The target is octaprenyl diphosphate synthase, a bacterial enzyme that builds the isoprenoid side chain of respiratory quinones. The site is a largely helical surface, where charged side chains lie alongside small and hydrophobic ones. The binder is a nanobody of 116 residues, and both chains are numbered sequentially, without an antibody numbering scheme.

Target sequence: MVEIGHMRIMEIMSEATNTIAEGEVMQLNNCGNPDTTKEQYLEVIYRKTAKLFESAATIGAVLAGQSNKIEASLNIFGQEMGMAYQLIDDALDYSSSYEMMGKEVGDDLSEGKPTLPLIYALERANPEMQMIIRDAITKKDASHSNKIIDCIEQTGSLALTESKAREASKKAIIALNQLPNNQYKEALISLAEFTVNRSF

Starting nanobody sequence: QVQLQESGGGLVQAGGSLRLSCVASGRTDDLFAIVWFRQAPGKERKFVAAIDDIGTRYAESVKGRFTISRDNAKNTVHLQMNSLKPEDTAVYYCHSEDVYSSEEYWGKGTQVTVSS

The predicted pose of the binder on its target:
Amino acid sequence: MVEIGHMRIMEIMSEATNTIAEGEVMQLNNCGNPDTTKEQYLEVIYRKTAKLFESAATIGAVLAGQSNKIEASLNIFGQEMGMAYQLIDDALDYSSSYEMMGKEVGDDLSEGKPTLPLIYALERANPEMQMIIRDAITKKDASHSNKIIDCIEQTGSLALTESKAREASKKAIIALNQLPNNQYKEALISLAEFTVNRSF
Amino acid sequence: QVQLQESGGGLVQAGGSLRLSCVASGRTDDLFAIVWFRQAPGKERKFVAAIDDIGTRYAESVKGRFTISRDNAKNTVHLQMNSLKPEDTAVYYCHSEDVYSSEEYWGKGTQVTVSS
């Protein structure tokens, strides 16, 4: 490993560690707050999750001695992959197929985490359901989870969340356009596709 | 910056069909999906179907009867509604969101009335 690459890697890791820590604090500040905006949510998942994917992909390019152009492409790929991953993870918390697999549903609700399915639902629900969702977030109370899950489904909030994740996956794949066509590029494309088609 | 315009609504007998269209104009490259909603009189607005670059999704109440599709040449999304029921009577809205700004766009709606 060349000496310049080692310093670059330490720089990337240091920035990533700081950004992830900031994201964890921001997530804690959003817990219990039903007024969390889509923009605040997206900033949290960028810092908490996408930054790690971004840093890992960028470090891979640095270790391989890739050009600045390829490094920038992989940086974008990693960032968008992490966004897609977290968006799908948050959608799965309210998915009926997740529940059918015997996994717990509504864990984010019991922790008062205002994730994108809840944010979309609050924007689209009637006043009665808005009050129920707001109280659930504020009090970290999942006792009305069945009603809230139904609301998330009927408002199309899962569909919108999944579509936002698929758009992030598409951007990740487009970022790879500059890479040579080989089995490694194909593997990265397959990973991006798997990330948004997973049920787990 | 984006305008959505629905068309194709009307009056139809139960068991009949209608085809709705949503035309997107303006800066449409940054939209991540087109979604149909409907609102019956006195009811809340409910999800019907969505289409993005990868696939489609449907509310359970319309699966097998409705088909969403995209005409890429015209920036137009269609909702083919077959085997219509009086319960499908509603104003139908198309909706989208900007990928970057999260700004939401709604059409003015088109009325669908299914007589028994």
């Amino acid at each position: 490993m060349v000496e310049i690459g080692h310093m670059r890697i330490m720089e990337i890791m240091s920035e990533a560690t700081n950004t992830i820590a900031e994201g964890e604090v921001m997530q804690l500040n959003n817990c219990g707050n039903p007024d969390t905006t889509k923009e605040q949510y997206l900033e949290v998942i960028y810092r908490k999750t996408a930054k790690l994917f971004e840093s890992a992909a960028t470090i891979g390019a640095v270790l391989a001695g890739q050009s600045n152009k390829i490094e920038a492409s992989l940086n974008i790929f990693g960032q968008e992959m992490g966004m897609a991953y977290q968006l799908i993870d948050d959608a799965l918390d309210y998915s009926s197929s997740y529940e059918m697999m015997g996994k717990e549903v509504g864990d984010d609700l019991s922790e008062g985490k205002p994730t994108l399915p809840l944010i979309y639902a609050l924007e689209r629900a009637n006043p009665e359901m808005q009050m129920i969702i707001r109280d659930a977030i504020t009090k970290k109370d999942a006792s009305h989870s069945n009603k809230i899950i139904d609301c998330i489904e009927q408002t199309g909030s899962l569909a919108l969340t999944e579509s936002k994740a698929r758009e992030a996956s598409k951007k990740a794949i487009i970022a790879l356009n500059q890479l040579p066509n080989n089995q490694y590029k194909e593997a990265l494309i397959s990973l991006a596709e798997f990330t948004v088609n997973r049920s787990f | 910056q984006v305008q959505l315009q629905e068309s194709g609504g009307g009056l139809v007998q139960a068991g009949g069909s209608l085809r709705l269209s949503c035309v997107a104009s303006g800066r449409t490259d940054d939209l991540f999906a087109i979604v149909w909603f409907r609102q019956a009189p006195g009811k809340e607005r409910k999800f019907v179907a969505a289409i993005d670059d990868i696939g489609t999704r449907y509310a359970e109440s319309v699966k097998g009867r409705f088909t969403i599709s995209r005409d890429n040449a015209k920036n137009t999304v269609h909702l083919q509604m077959n085997s219509l029921k009086p319960e499908d009577t509603a104003v139908y809205y198309c909706h989208s969101e900007d990928v970057y700004s999260s700004e939401e766009y709604w059409g003015k709606g088109t009325q669908v009335t299914v007589s028994s």

The site centres on the target stretch from Glu153 to Lys171, with further contacts around Lys38 and from Tyr120 to Asn126. All structures and binding effects described here are computed, not measured, and may be mistaken. Each design is compared with the reference, the best design up to that point, which is initially the starting nanobody.

## Position 50

Mutating alanine 50 to tyrosine in CDR2 lowers predicted affinity. The alanine only grazes target Ala159, whereas the tyrosine packs against it and against target Arg166, to which it also hydrogen bonds. However, binder Asp52 loses its hydrogen bond to target Ser163, and binder Phe32 loses its packing on target Leu160 and Lys164. The large ring seems to make its contacts at its neighbours' expense, and the reference stays.

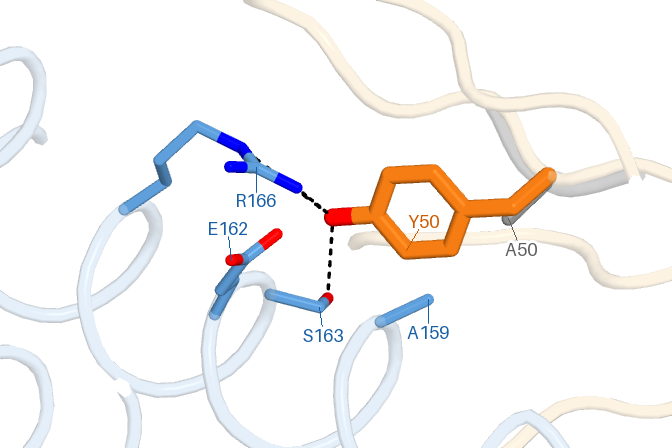
Alanine 50 to tyrosine beside target Ala159, Ser163 and Arg166, with the old side chain in gray, the new one in orange and target residues in blue. In every panel, a dashed line is a polar contact in that particular model; the text counts only contacts that most of the models share.

## Positions 52 and 97

With aspartate 52 to serine in CDR2 and glutamate 97 to aspartate in CDR3, the modelled interaction gets much weaker. In the reference, Asp52 hydrogen bonds to target Ser163 and forms a salt bridge with Arg166, while binder Glu97 pairs with target Lys38 and Lys164 and hydrogen bonds to Tyr120. The mutant cannot be placed reliably on the target. Either the lost charge at 52 or the shorter reach at 97 could be responsible, and neither mutation is kept.

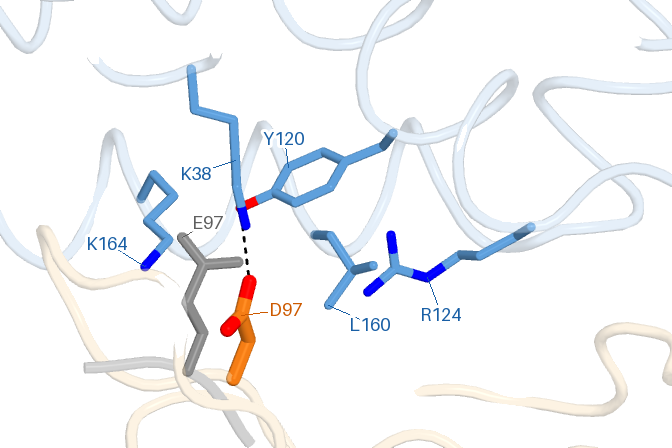
Glutamate 97 to aspartate, with target Lys38, Tyr120, Arg124 and Lys164.

## Position 32, histidine

Predicted affinity falls when CDR1 carries phenylalanine 32 to histidine. The phenylalanine lies against target Leu160, Ser163, Lys164 and Glu167. The smaller, more polar histidine instead hydrogen bonds to target Glu167 and touches Lys170, while binder Asp53 stops packing on that lysine. The hydrogen bond apparently does not repay the lost packing, so the phenylalanine remains.

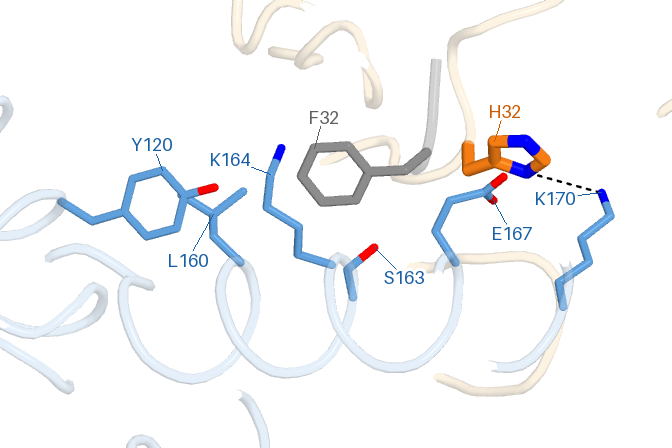
Phenylalanine 32 to histidine, with target Leu160, Ser163, Lys164, Glu167 and Lys170.

## Positions 57 and 101

Combining arginine 57 to alanine in CDR2 with serine 101 to threonine in CDR3 weakens the modelled interaction. The arginine packs on target Ala159 and forms a salt bridge with Glu162, though it also sits near the like charge of target Arg166. Alanine keeps only a faint contact with Ala159. Binder residue 101 merely brushes target Glu39 in either form. The visible losses are thus mainly at 57, but the mutations are not separated, and both are dropped.

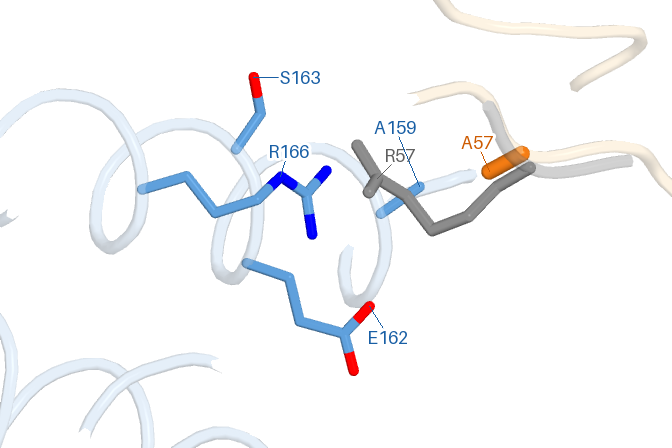
Arginine 57 to alanine, with target Ala159, Glu162 and Arg166.

## Positions 52 and 99

This design pairs aspartate 52 to glycine with valine 99 to isoleucine in CDR3, and predicted affinity falls sharply. No dependable binding arrangement emerges. Glycine removes the side chain that engages target Ser163 and Arg166, while isoleucine enlarges one that rests on target Glu167. Both designs lacking binder Asp52 fare very poorly, which suggests that it anchors the interface, although each carries another mutation. The reference is unchanged.

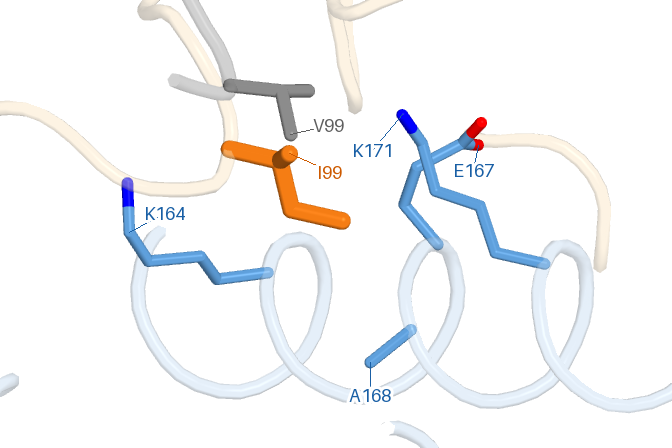
Valine 99 to isoleucine, with target Lys164, Glu167 and Lys171.

## Position 33

The modelled interaction becomes far weaker with alanine 33 to glutamine in CDR1. The alanine scarcely reaches target Ser163, whereas the glutamine packs on it and hydrogen bonds to the backbone of target Ala159. Next door, binder Phe32 loses contact with target Leu160, Ser163 and Lys164. The longer side chain probably pushes the ring off the helix, and alanine is retained.

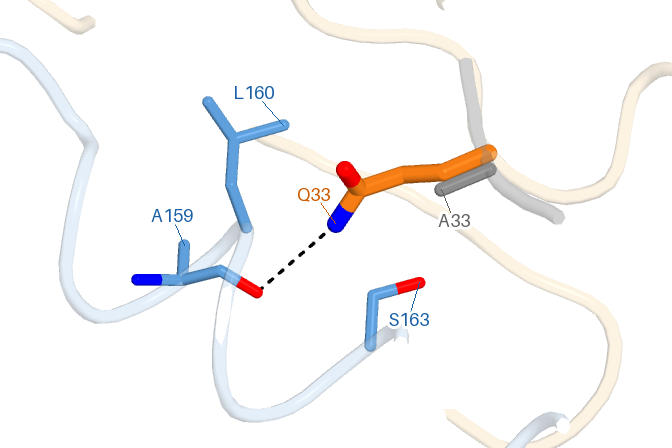
Alanine 33 to glutamine, with target Ala159, Leu160 and Ser163.

## Position 53

Changing aspartate 53 to histidine in CDR2 leaves predicted affinity about the same. The aspartate forms a salt bridge with target Lys170 but lies close to the negative Glu167. Histidine gives up both the attraction and the repulsion, packs on target Arg166 and Lys170, and hydrogen bonds to the Arg166 backbone. These effects plausibly cancel, and the mutation is not adopted.

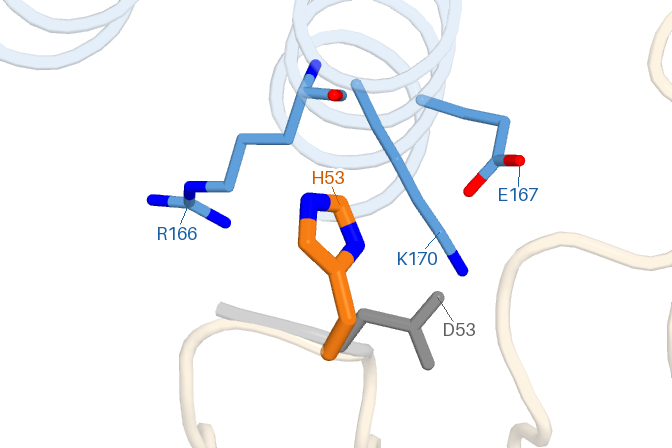
Aspartate 53 to histidine, with target Arg166, Glu167 and Lys170.

## Position 57, methionine

On its own, arginine 57 to methionine reduces predicted affinity. Methionine still packs on target Ala159 and now also on Arg166, but cannot form the salt bridge with target Glu162. In this background, a hydrophobic chain appears to be an inadequate substitute, even though it relieves the repulsion from Arg166. The arginine stays.

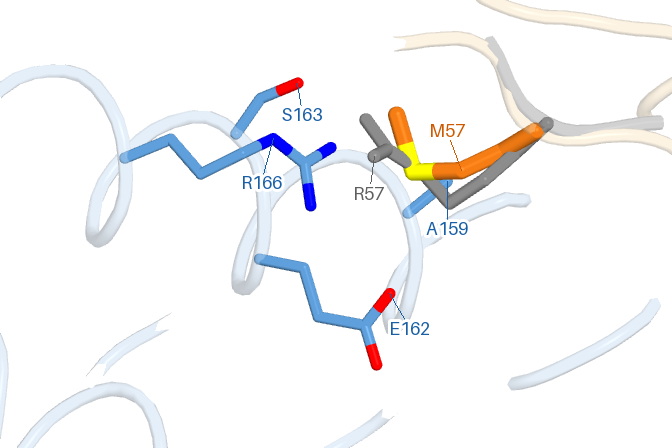
Arginine 57 to methionine, with target Ala159, Glu162 and Arg166.

## Position 30

With aspartate 30 to asparagine in CDR1, predicted affinity rises. Neither side chain makes a persistent contact with the target, so direct contacts do not explain the gain. Removing the charge may act on the shape of the loop or through longer-range electrostatics. This design becomes the reference.

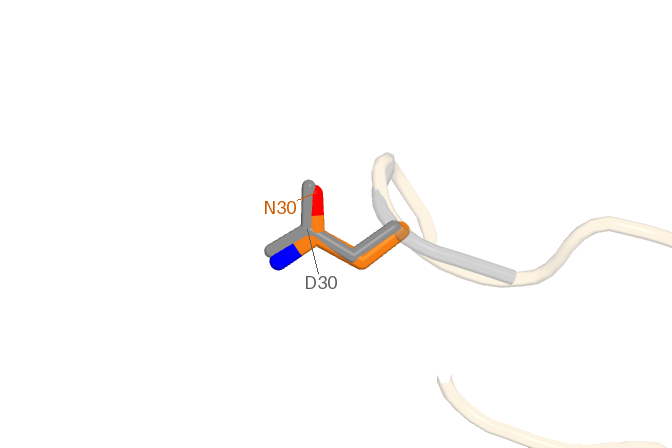
Aspartate 30 to asparagine, with no target residue near enough to be drawn.

## Position 102

Mutating serine 102 to leucine in CDR3 strengthens the modelled interaction. The backbone hydrogen bond to target Lys38 survives, and the leucine adds packing on target Lys38, Glu39 and Leu42. Elsewhere, binder His95 gains contact with target Leu160, while binder Val99 loses a backbone hydrogen bond to target Lys164. The benefit probably comes from covering Leu42 and the aliphatic stems of its charged neighbours. Leu102 joins Asn30 in the reference.

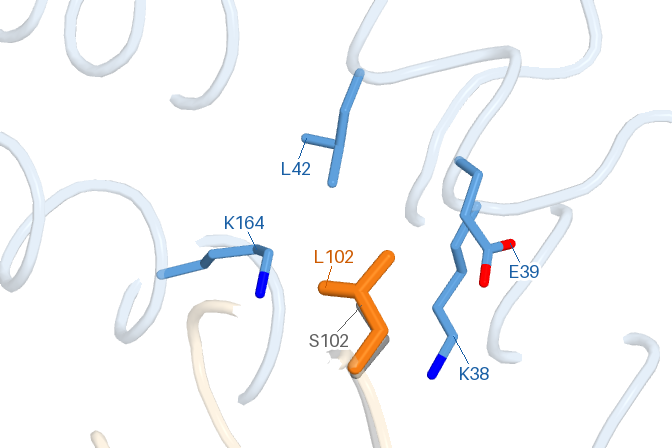
Serine 102 to leucine, with target Lys38, Glu39 and Leu42.

## Positions 54 and 101

Predicted affinity falls steeply when isoleucine 54 to phenylalanine in CDR2 accompanies serine 101 to glutamate. The phenylalanine extends the isoleucine's packing on target Arg166 to include Lys170, while the glutamate loses the serine's light touch on target Glu39. Binder Leu102 loses its hydrogen bond and packing with target Lys38, and binder His95 leaves target Leu160. Repulsion from Glu39 could displace CDR3, or the larger ring could tilt the whole nanobody. Neither mutation is carried forward.

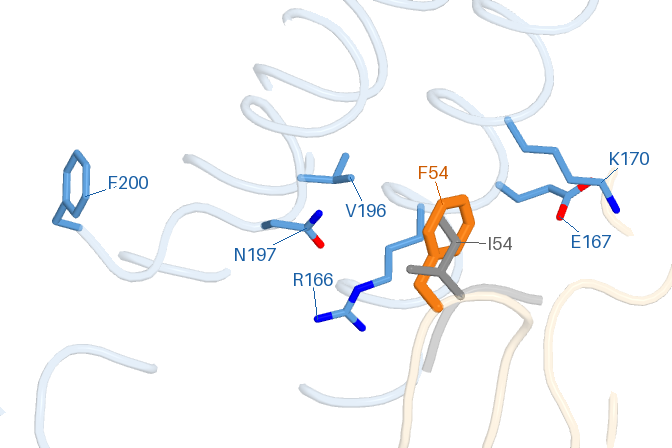
Isoleucine 54 to phenylalanine, with target Arg166, Glu167 and Lys170.

## Positions 99 and 100

Together, valine 99 to aspartate and tyrosine 100 to glutamate in CDR3 make the modelled interaction stronger. Like the valine, Asp99 packs on target Glu167, now with a charge mismatch, but it adds salt bridges to target Lys164 and Lys171 and a backbone hydrogen bond to Lys164. Binder Glu100 hardly contacts target Lys171, on which the tyrosine packed, and binder Glu97 gives up its salt bridge to Lys164. Negative charge seems to suit this pair of lysines, though the credit cannot be divided between the mutations. Both enter the reference.

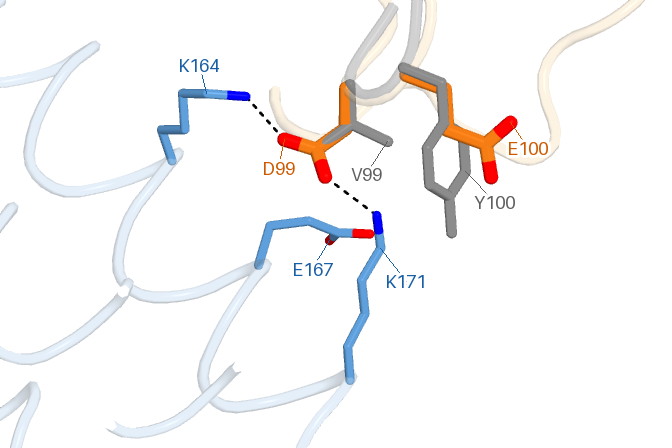
Valine 99 to aspartate and tyrosine 100 to glutamate, with target Lys164, Glu167 and Lys171.

## Position 57, serine

Predicted affinity is essentially unchanged by arginine 57 to serine. In the current reference, the arginine forms salt bridges with target Glu153 and Glu162 and packs on Leu158 and Ala159, whereas serine only skims Ala159. Binder Glu97 gains packing on target Lys38, but the contacts do not readily explain why so large a loss is tolerated. Given the earlier substitutions, the arginine's value may depend on the background or on what replaces it. The reference keeps it.

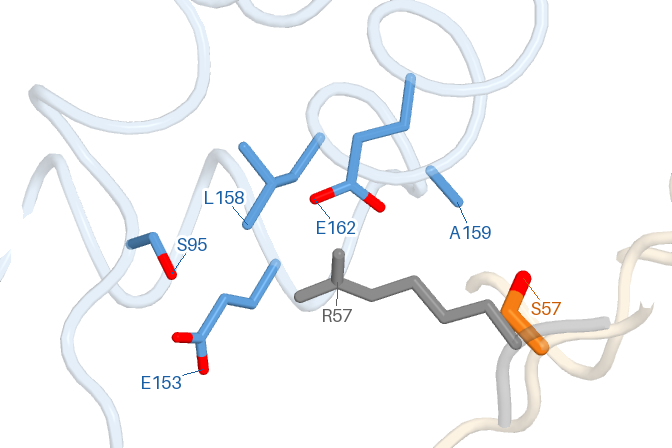
Arginine 57 to serine, with target Glu153, Leu158, Ala159 and Glu162.

## Positions 99 and 102

Applying aspartate 99 to valine and leucine 102 to serine restores the starting residues there, and the modelled interaction weakens. Val99 retains only packing on target Glu167, and Ser102 only the backbone hydrogen bond to target Lys38. Binder Glu97 and Glu100 take over the salt bridges to target Lys164 and Lys171, respectively, evidently without making up the difference. This agrees with the earlier gain from Leu102 but does not isolate the contribution of Asp99. Both remain in the reference.

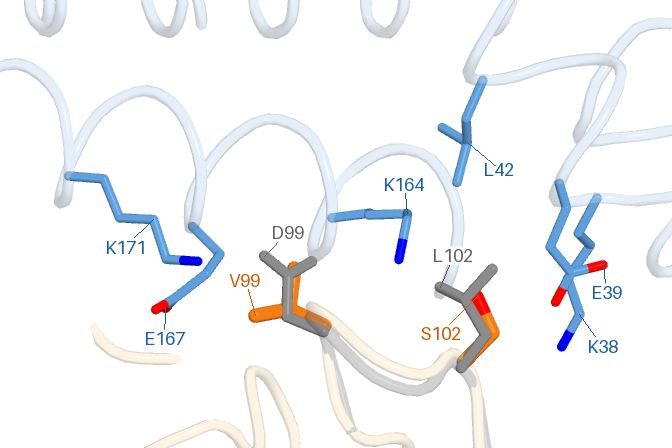
Aspartate 99 to valine and leucine 102 to serine, with target Lys38, Leu42, Lys164 and Lys171.

## Position 32, tyrosine

The mutation phenylalanine 32 to tyrosine makes no appreciable difference to predicted affinity. The ring keeps its packing on target Ser163, Lys164 and Glu167, and the hydroxyl adds a hydrogen bond to target Tyr120. That bond may do little more than offset the cost of removing water from the hydroxyl. Taken with the histidine result, this suggests that ring packing matters more here than hydrogen bonding. Phenylalanine is kept.

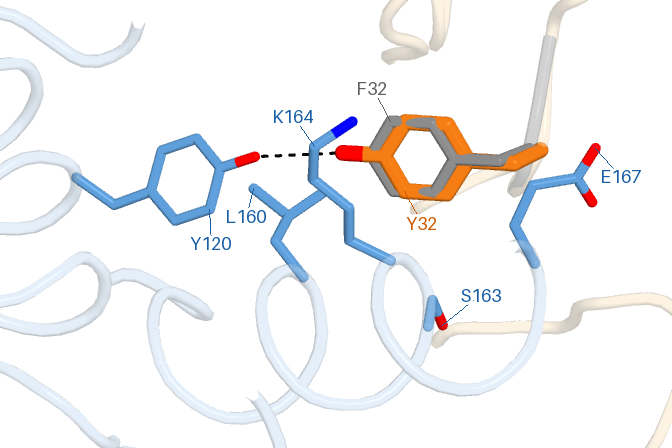
Phenylalanine 32 to tyrosine, with target Tyr120, Ser163, Lys164 and Glu167.

## What the predictions favor

The best design carries aspartate 30 to asparagine, valine 99 to aspartate, tyrosine 100 to glutamate and serine 102 to leucine. Its predicted affinity is far higher than that of the starting nanobody, and its interface is modelled with confidence.

Final nanobody sequence: QVQLQESGGGLVQAGGSLRLSCVASGRTDNLFAIVWFRQAPGKERKFVAAIDDIGTRYAESVKGRFTISRDNAKNTVHLQMNSLKPEDTAVYYCHSEDDESLEEYWGKGTQVTVSS

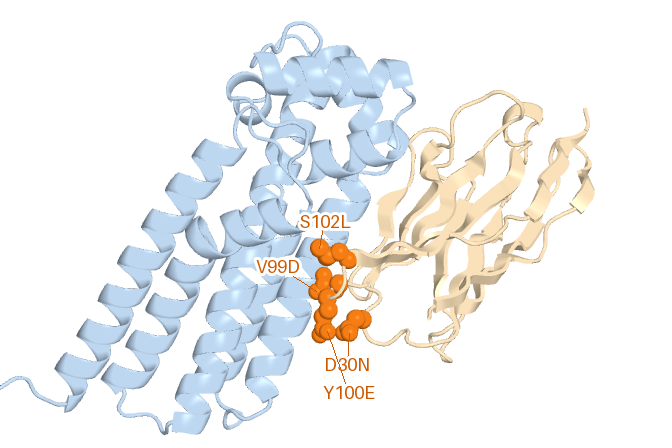
The whole final complex, with the target in pale blue, the binder in pale orange and the side chains that differ from the start as orange spheres.

The predictions favor acidic binder residues facing the target's basic ones: Asp52 at Arg166, Glu97 at Lys38, and Asp99, introduced with Glu100, at Lys164 and Lys171. They also favor phenylalanine or tyrosine at binder position 32 against the central helix, leucine at 102 against target Leu42, and neutral asparagine over aspartate at 30. Binder Phe47, His95 and Glu104 engage target Gln154, Arg124 and Lys38, respectively, but are untested. Position 53 accepts aspartate or histidine, while arginine is a sound choice at 57, where serine is also tolerated in the improved background.

The models argue against enlarging the binder's alanines at 33 and 50, where new hydrogen bonds come with the loss of established contacts. Replacing Asp52, shortening Glu97, and introducing Phe54 or Glu101 also call for caution, although these appear only in paired mutations. On this surface, an added contact is most likely to improve predicted binding when it leaves the neighbouring packing intact.